# Stepwise replacements in a nanobody against a KTSC domain-containing protein

Target, a KTSC domain-containing protein from Alkalihalobacterium: MTLSYTTIDTENIESIAYDKTTKKFHVRFKTGEIFVYYAVTEQSYVSFMASNEKENYYLKMIKGKYEERKVS

Starting nanobody, numbered sequentially along the chain: QVQLQESGGGLVQAGGSLRLSCTYSGQISSILLLGWFRQAPGKERETVATIFTSDGVTQYADAVKGRFTISRDNAKDTVYLEMNSLKPEDTAVYYCASFSSSELENGSFNWGQGTQVTVSS

Here is the predicted structure of the unmutated complex.
Amino acid sequence: MTLSYTTIDTENIESIAYDKTTKKFHVRFKTGEIFVYYAVTEQSYVSFMASNEKENYYLKMIKGKYEERKVS
Amino acid sequence: QVQLQESGGGLVQAGGSLRLSCTYSGQISSILLLGWFRQAPGKERETVATIFTSDGVTQYADAVKGRFTISRDNAKDTVYLEMNSLKPEDTAVYYCASFSSSELENGSFNWGQGTQVTVSS
């Protein structure tokens, strides 16, 4: 399966991807930095996709709630 | 694919009530979330209410909380939006949507054609 990035173009986030097999949530920032979040449930991903304020959702519900790895 | 069709829109006076219905069909076993969204003139489409198919958990936008109720009738493959205490600012085209995923595609929304709700003062 090919990991597919979705452009969301918020103030700071350029795109995201979710791998439901590995439960990894990838966040690419406009700075070029990419962070990977581990053990993110599909329900959390779907909630992110359905949210009105996606960057706010990220800051409140993803950042700091899951194991994080910066990928350069 | 999932097909969705809304009904129940119309003109209503402020303080009134309206119930929207949305029938869904096709690959409905792949649906993870059903929801109602709206777009007012000159504004971006926004989430109004959603319901997860796995556990029935609902979520609401702050602007409609306490006034709108999303519900689902699995026997009829229908999701509803019961709108009470309507305000002129609720005027918008209301869309029913599903969020589905498959082995070949990442999750995506499937949209209905929309139904106009107009709330007069």

All structures and binding effects described here were computed, not measured.

## Step 1: L33V, S102D and G107D

With L33V in CDR1 and S102D and G107D in CDR3, the nanobody was a far poorer predicted binder than the starting design, which remained the working design. L33 had rested against target V46, while S102 and G107 had only grazed target K20 and Y45. The variant could not be placed reliably, so neither the shorter valine nor the added charges could be singled out.

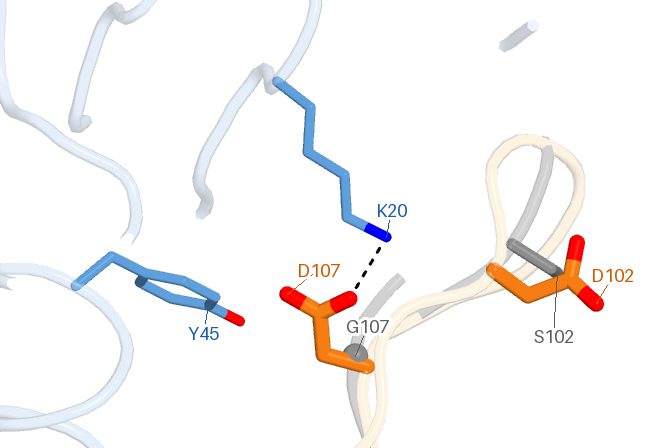
G107D and S102D near target K20 and Y45, with old side chains in gray, new ones in orange and target residues in blue. Throughout, dashed lines are the polar contacts of just the one model drawn; the text goes by what most predictions agree on, which may be fewer bonds.

## Step 2: L33M

Computed binding went up with L33M alone, and this variant became the working design. Methionine kept the contact with target V46 and also reached A50, one helical turn along. Its flexible, nonpolar chain may have suited this small hydrophobic patch. The gain came despite the loss of a hydrogen bond from binder S101 to target E42.

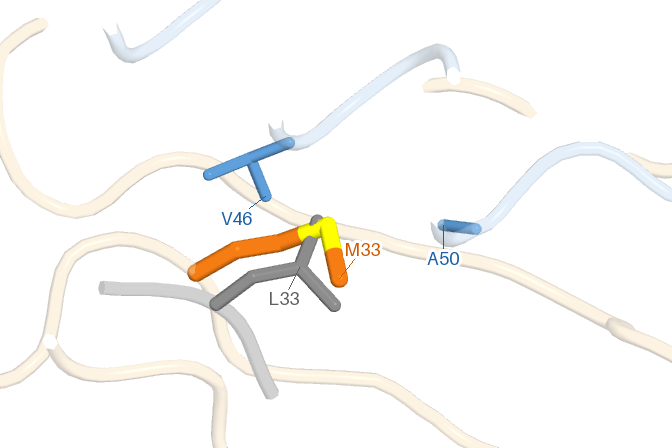
L33M with target V46 and A50.

## Step 3: S101R, N106T and S108Q

The CDR3 replacements S101R, N106T and S108Q gave a better predicted binder and were carried forward. Where serine had brushed target K20, the long, positive R101 formed a salt bridge with target E42. Positions 106 and 108 had lacked stable contacts, but now the T106 backbone hydrogen-bonded to target T6, which Q108 lightly touched. Binder D55 also gained a hydrogen bond to target Q43. These polar contacts plausibly helped, although their shares could not be separated.

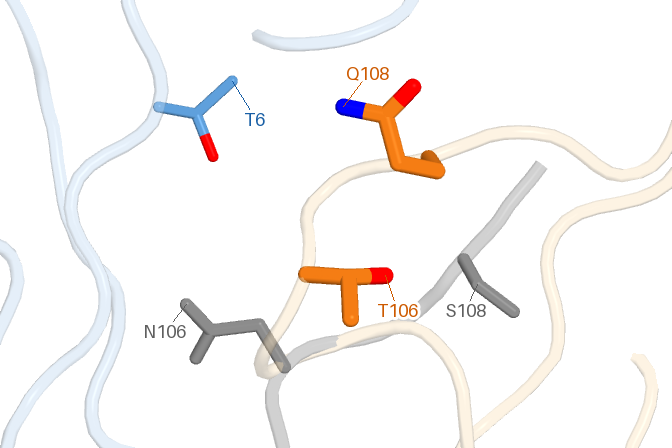
N106T and S108Q near target T6, with the old binder overlaid on the new pose.

## Step 4: M33F, L104P and F109Y

Combining M33F with L104P and F109Y in CDR3 sent computed binding sharply down, and the set was discarded. M33 had covered target V46 and A50, and F109 had covered M49 and A50. L104 had nestled among target Y18, K20, E42 and Y45, with a backbone hydrogen bond to Y45. No dependable pose emerged, perhaps because three packing sites were disturbed at once.

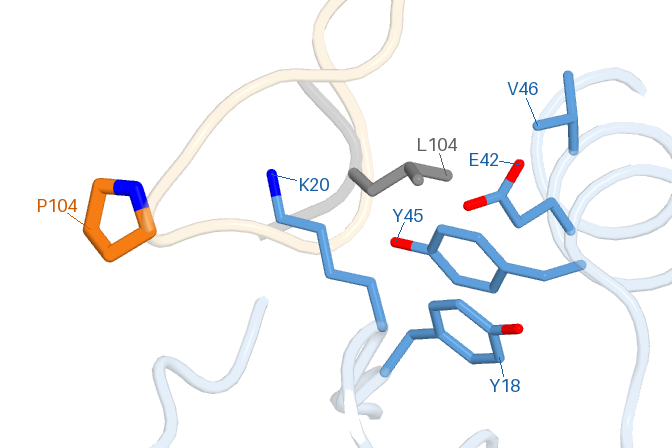
L104P near target Y18, K20, E42 and Y45, with the variant overlaid on the earlier design's pose.

## Step 5: L32M, F52T and R101K

A variant carrying L32M in CDR1, F52T in CDR2 and R101K scored far below the working design and was dropped. It adopted a different pose. The small T52 only skimmed target Q43, against which phenylalanine had packed. K101 kept a positive charge but lost the salt bridge to target E42, and position 32 traded marginal contact with target E42 and V46 for marginal contact with K20 and E42.

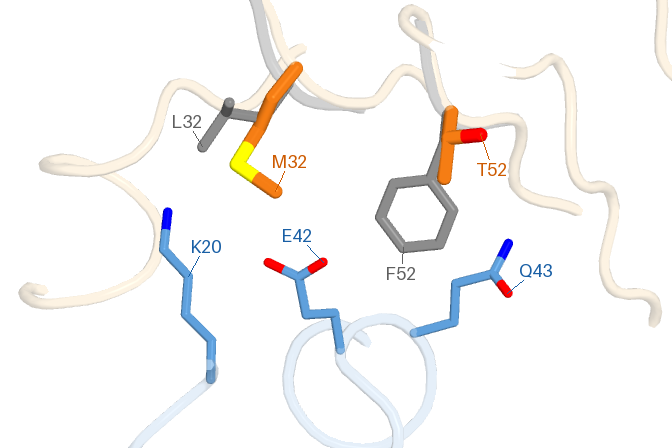
F52T and L32M near target K20, E42 and Q43, with the old binder overlaid on the new pose.

## Step 6: F52L, E105Q and F109Y

The nanobody was predicted to bind much worse with F52L, E105Q and F109Y, so none was kept. The replacements removed the ring against target Q43, neutralized a CDR3 glutamate that had formed a salt bridge with target K20, and added a hydroxyl beside nonpolar target M49 and A50. Any of these could have mattered, and the pose was too uncertain to tell.

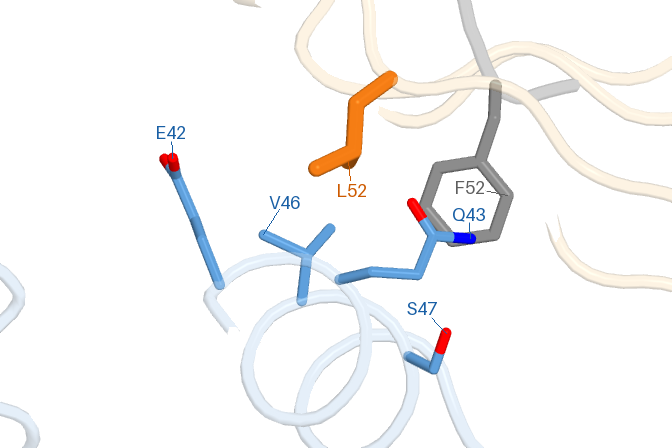
F52L with target E42, Q43, V46 and S47.

## Step 7: M33L, D55N and R101S

Computed binding was essentially unchanged by M33L, D55N in CDR2 and R101S, and the working design stayed as it was. L33 retained target V46 but not A50, N55 lost the hydrogen bond to target Q43, and S101 gave up the salt bridge to target E42. None of the three lost contacts therefore appeared indispensable.

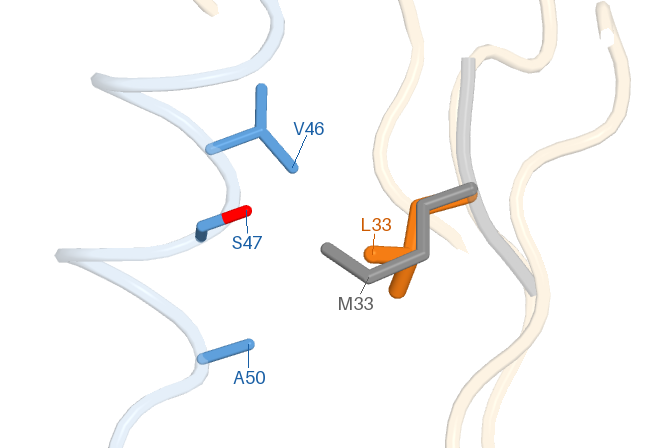
M33L with target V46, S47 and A50.

## Step 8: L32I, M33W and F52Y

Together, L32I, M33W and F52Y made a much poorer predicted binder and were not retained. I32 packed more fully against target V46, W33 still covered V46 and A50, and Y52 kept Q43 while adding a hydrogen bond to target S47. Binder D55 lost its bond to Q43, but step 7 had tolerated that loss. The contacts did not explain the drop.

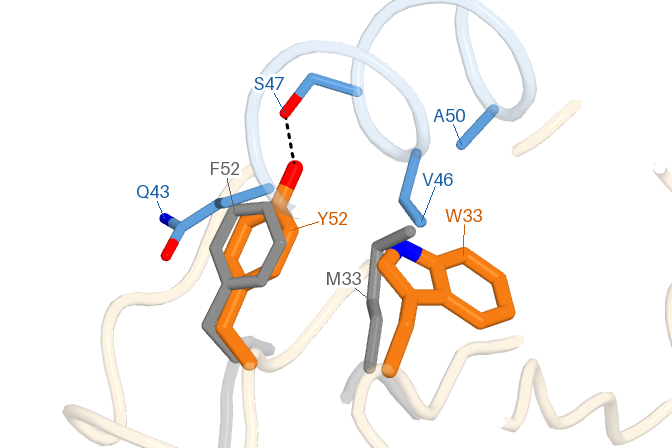
M33W and F52Y with target Q43, V46, S47 and A50.

## Step 9: S54G

The CDR2 replacement S54G scored about level with the working design and was not adopted. Serine had made only glancing contact with target Q43, and glycine made no lasting contact, suggesting that this side chain contributed little.

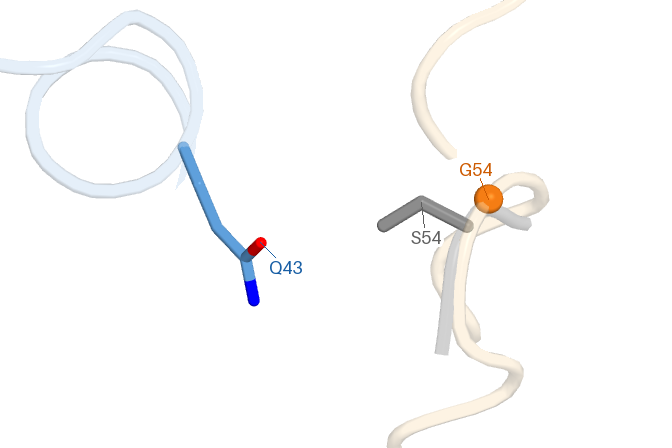
S54G near target Q43.

## Step 10: F109P

F109P on its own was predicted to bind far worse and was set aside. The phenylalanine ring had lain across target M49 and A50, and the proline variant had no reliable pose. Proline offers less nonpolar surface and restricts the backbone, either of which could have undermined this end of CDR3.

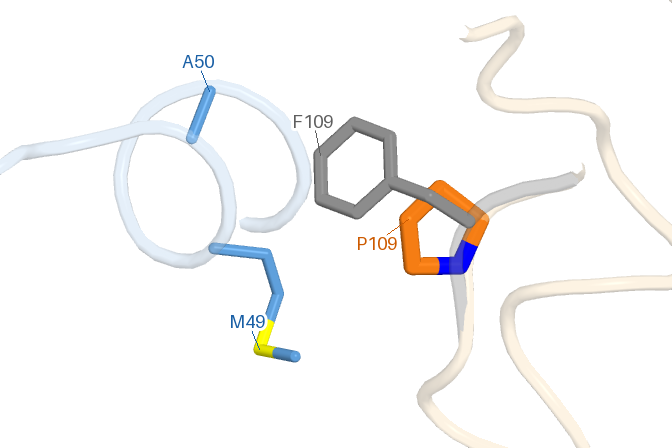
F109P with target M49 and A50.

## Step 11: R101P

With R101P, computed binding went down steeply, and arginine was retained. The salt bridge to target E42 gave way to a backbone hydrogen bond to target K20. Because serine had been tolerated here in step 7, the rigidity of proline seemed a likelier cause than the missing charge.

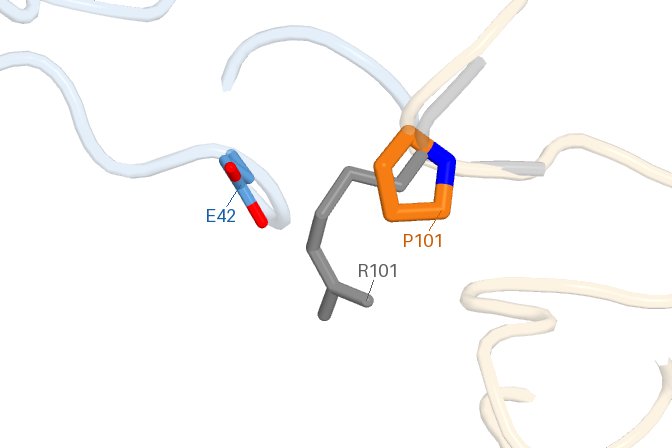
R101P near target E42.

## Step 12: L32I, R101I and L104F

The combination of L32I, R101I and L104F scored below the working design and was rejected. The pose shifted, and F104 held none of leucine's contacts. Instead, I101 packed against target Y18, K20 and Y45 and made a backbone hydrogen bond to K20, leaving E42 without its salt bridge. I32 packed against target E42 and V46.

Binder T106 exchanged its bond to target T6 for bonds to S4, Y18 and Y45, and binder E105 no longer lay against K20. Isoleucine thus seemed to take over much of the site that L104 had filled, but the rearrangement apparently did not fully compensate.

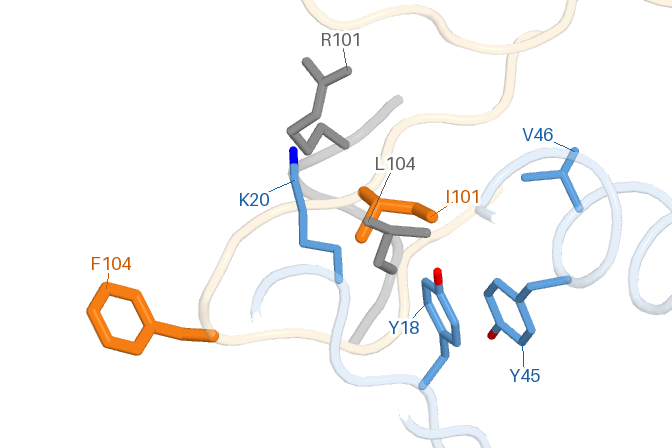
L104F and R101I with target Y18, K20, Y45 and V46, with the old binder overlaid on the new pose.

## Step 13: M33L, S54G and E103N

M33L, S54G and the CDR3 replacement E103N yielded a better predicted binder, which became the working design. L33 kept target V46 and gave up A50, G54 lost a faint contact with target Q43, and position 103 had no persistent target contact before or after. The contacts therefore did not account for the gain. S54G alone had been neutral, but E103N was never tested separately.

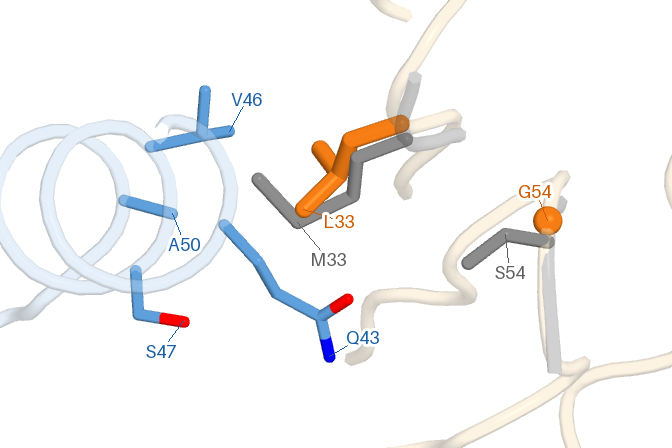
M33L and S54G with target Q43, V46, S47 and A50.

## Step 14: D55E, R101M and L104T

Introducing D55E, R101M and L104T drove computed binding far down, leaving the working design unchanged. E55 lost the hydrogen bond to target Q43. The smaller, more polar T104 left leucine's site and merely grazed target M1, against which binder N103 now packed. M101 lost the salt bridge and settled against target Y18, K20 and Y45, with a backbone bond to K20.

The backbone bond of binder T106 moved from target T6 to Y45, while binder F52 lost target S47 and E105 lost K20. As in step 12, a nonpolar residue at 101 seemed unable to make up for the rearranged loop.

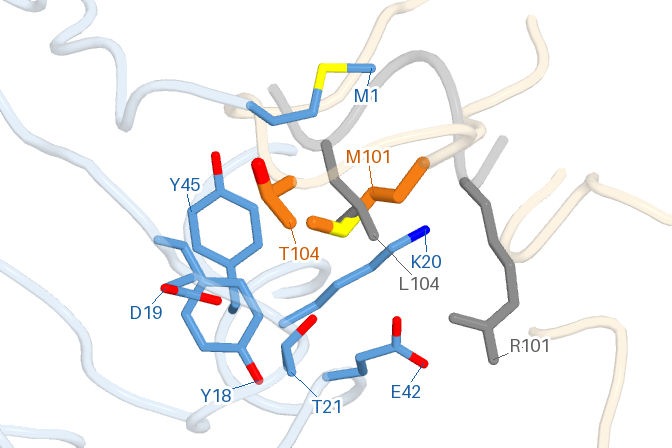
L104T and R101M with target M1, Y18, K20, E42 and Y45, with the old binder overlaid on the new pose.

## Step 15: L104P

Tested alone, L104P was a far poorer predicted binder and was not kept. Proline only brushed target T2, abandoning the packing against target Y18, K20, E42 and Y45 and the backbone bond to Y45. Binder L32 gained packing against E42, evidently too little to compensate. Leucine probably anchored the loop by fitting between the tyrosine rings and the aliphatic portions of the charged side chains.

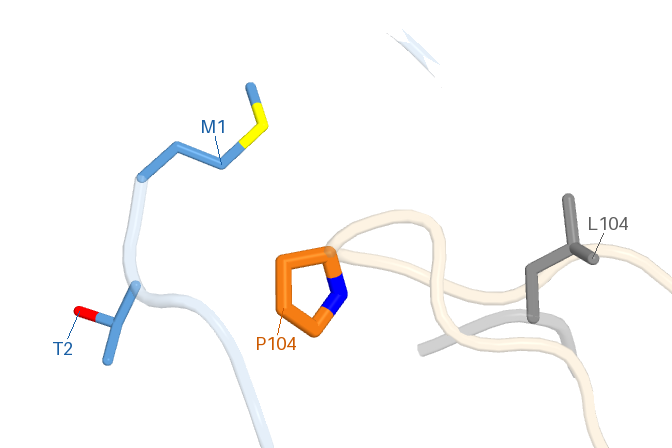
L104P near target M1 and T2, with the old binder overlaid on the new pose.

## Step 16: D55Q

D55Q was predicted to bind about as well as the working design, which kept its aspartate. Glutamine lost the hydrogen bond to target Q43 and made no stable contact of its own, again suggesting that this bond was dispensable.

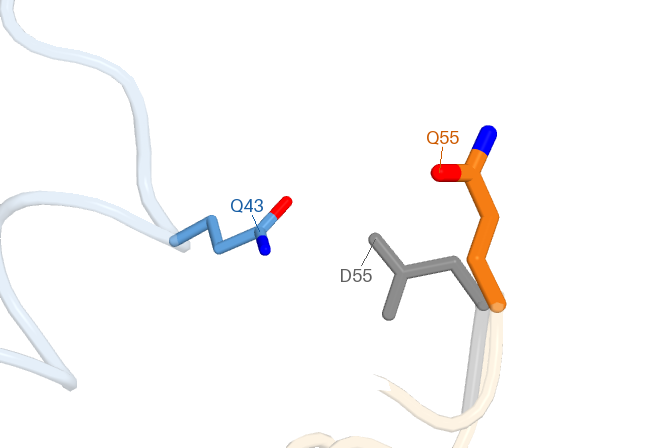
D55Q near target Q43.

## Final design and target preferences

The best design came from step 13 and carried S54G, S101R, E103N, N106T and S108Q, with position 33 restored to leucine. It was predicted to bind far better than the starting nanobody, with a confidently modelled interface.

Final sequence: QVQLQESGGGLVQAGGSLRLSCTYSGQISSILLLGWFRQAPGKERETVATIFTGDGVTQYADAVKGRFTISRDNAKDTVYLEMNSLKPEDTAVYYCASFSRSNLETGQFNWGQGTQVTVSS

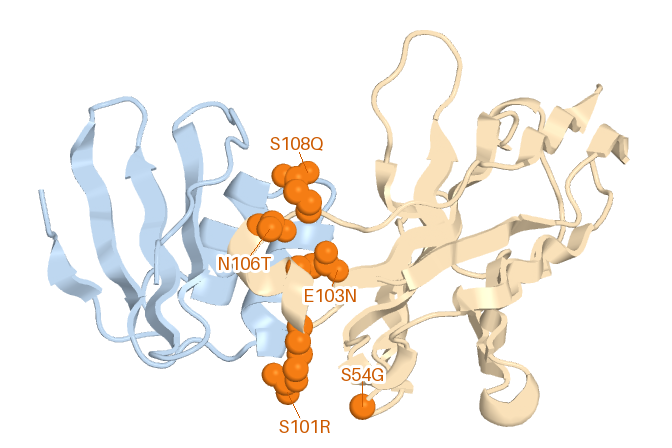
The final complex, with the target in pale blue, the binder in pale orange and side chains that differ from the start as orange spheres.

The predictions favored nonpolar coverage of the target helix running from E42 to A50. Binder L104 filled the site formed by target Y18, K20, E42 and Y45, and every variant replacing it scored lower. Binder F109 covered target M49 and A50, and F52 covered Q43, V46 and S47. Phenylalanine was favored at both, although tyrosine at 109 and all replacements at 52 were tested only in combination. Position 33 accepted leucine or methionine against target V46, whereas valine and aromatic residues appeared only in much poorer predicted binders. Binder F99, against target Y45, V46 and M49, and framework T47, hydrogen-bonded to target A50 and N52, were never varied.

Among the polar contacts, binder R101 paired with target E42, E105 lay against K20 and the T106 backbone bonded to T6. The R101 salt bridge appeared optional, as did the bond from binder D55 to target Q43, and position 54 needed no side chain. Above all, the predictions favored keeping leucine at 104 and avoiding proline at 101, 104 and 109.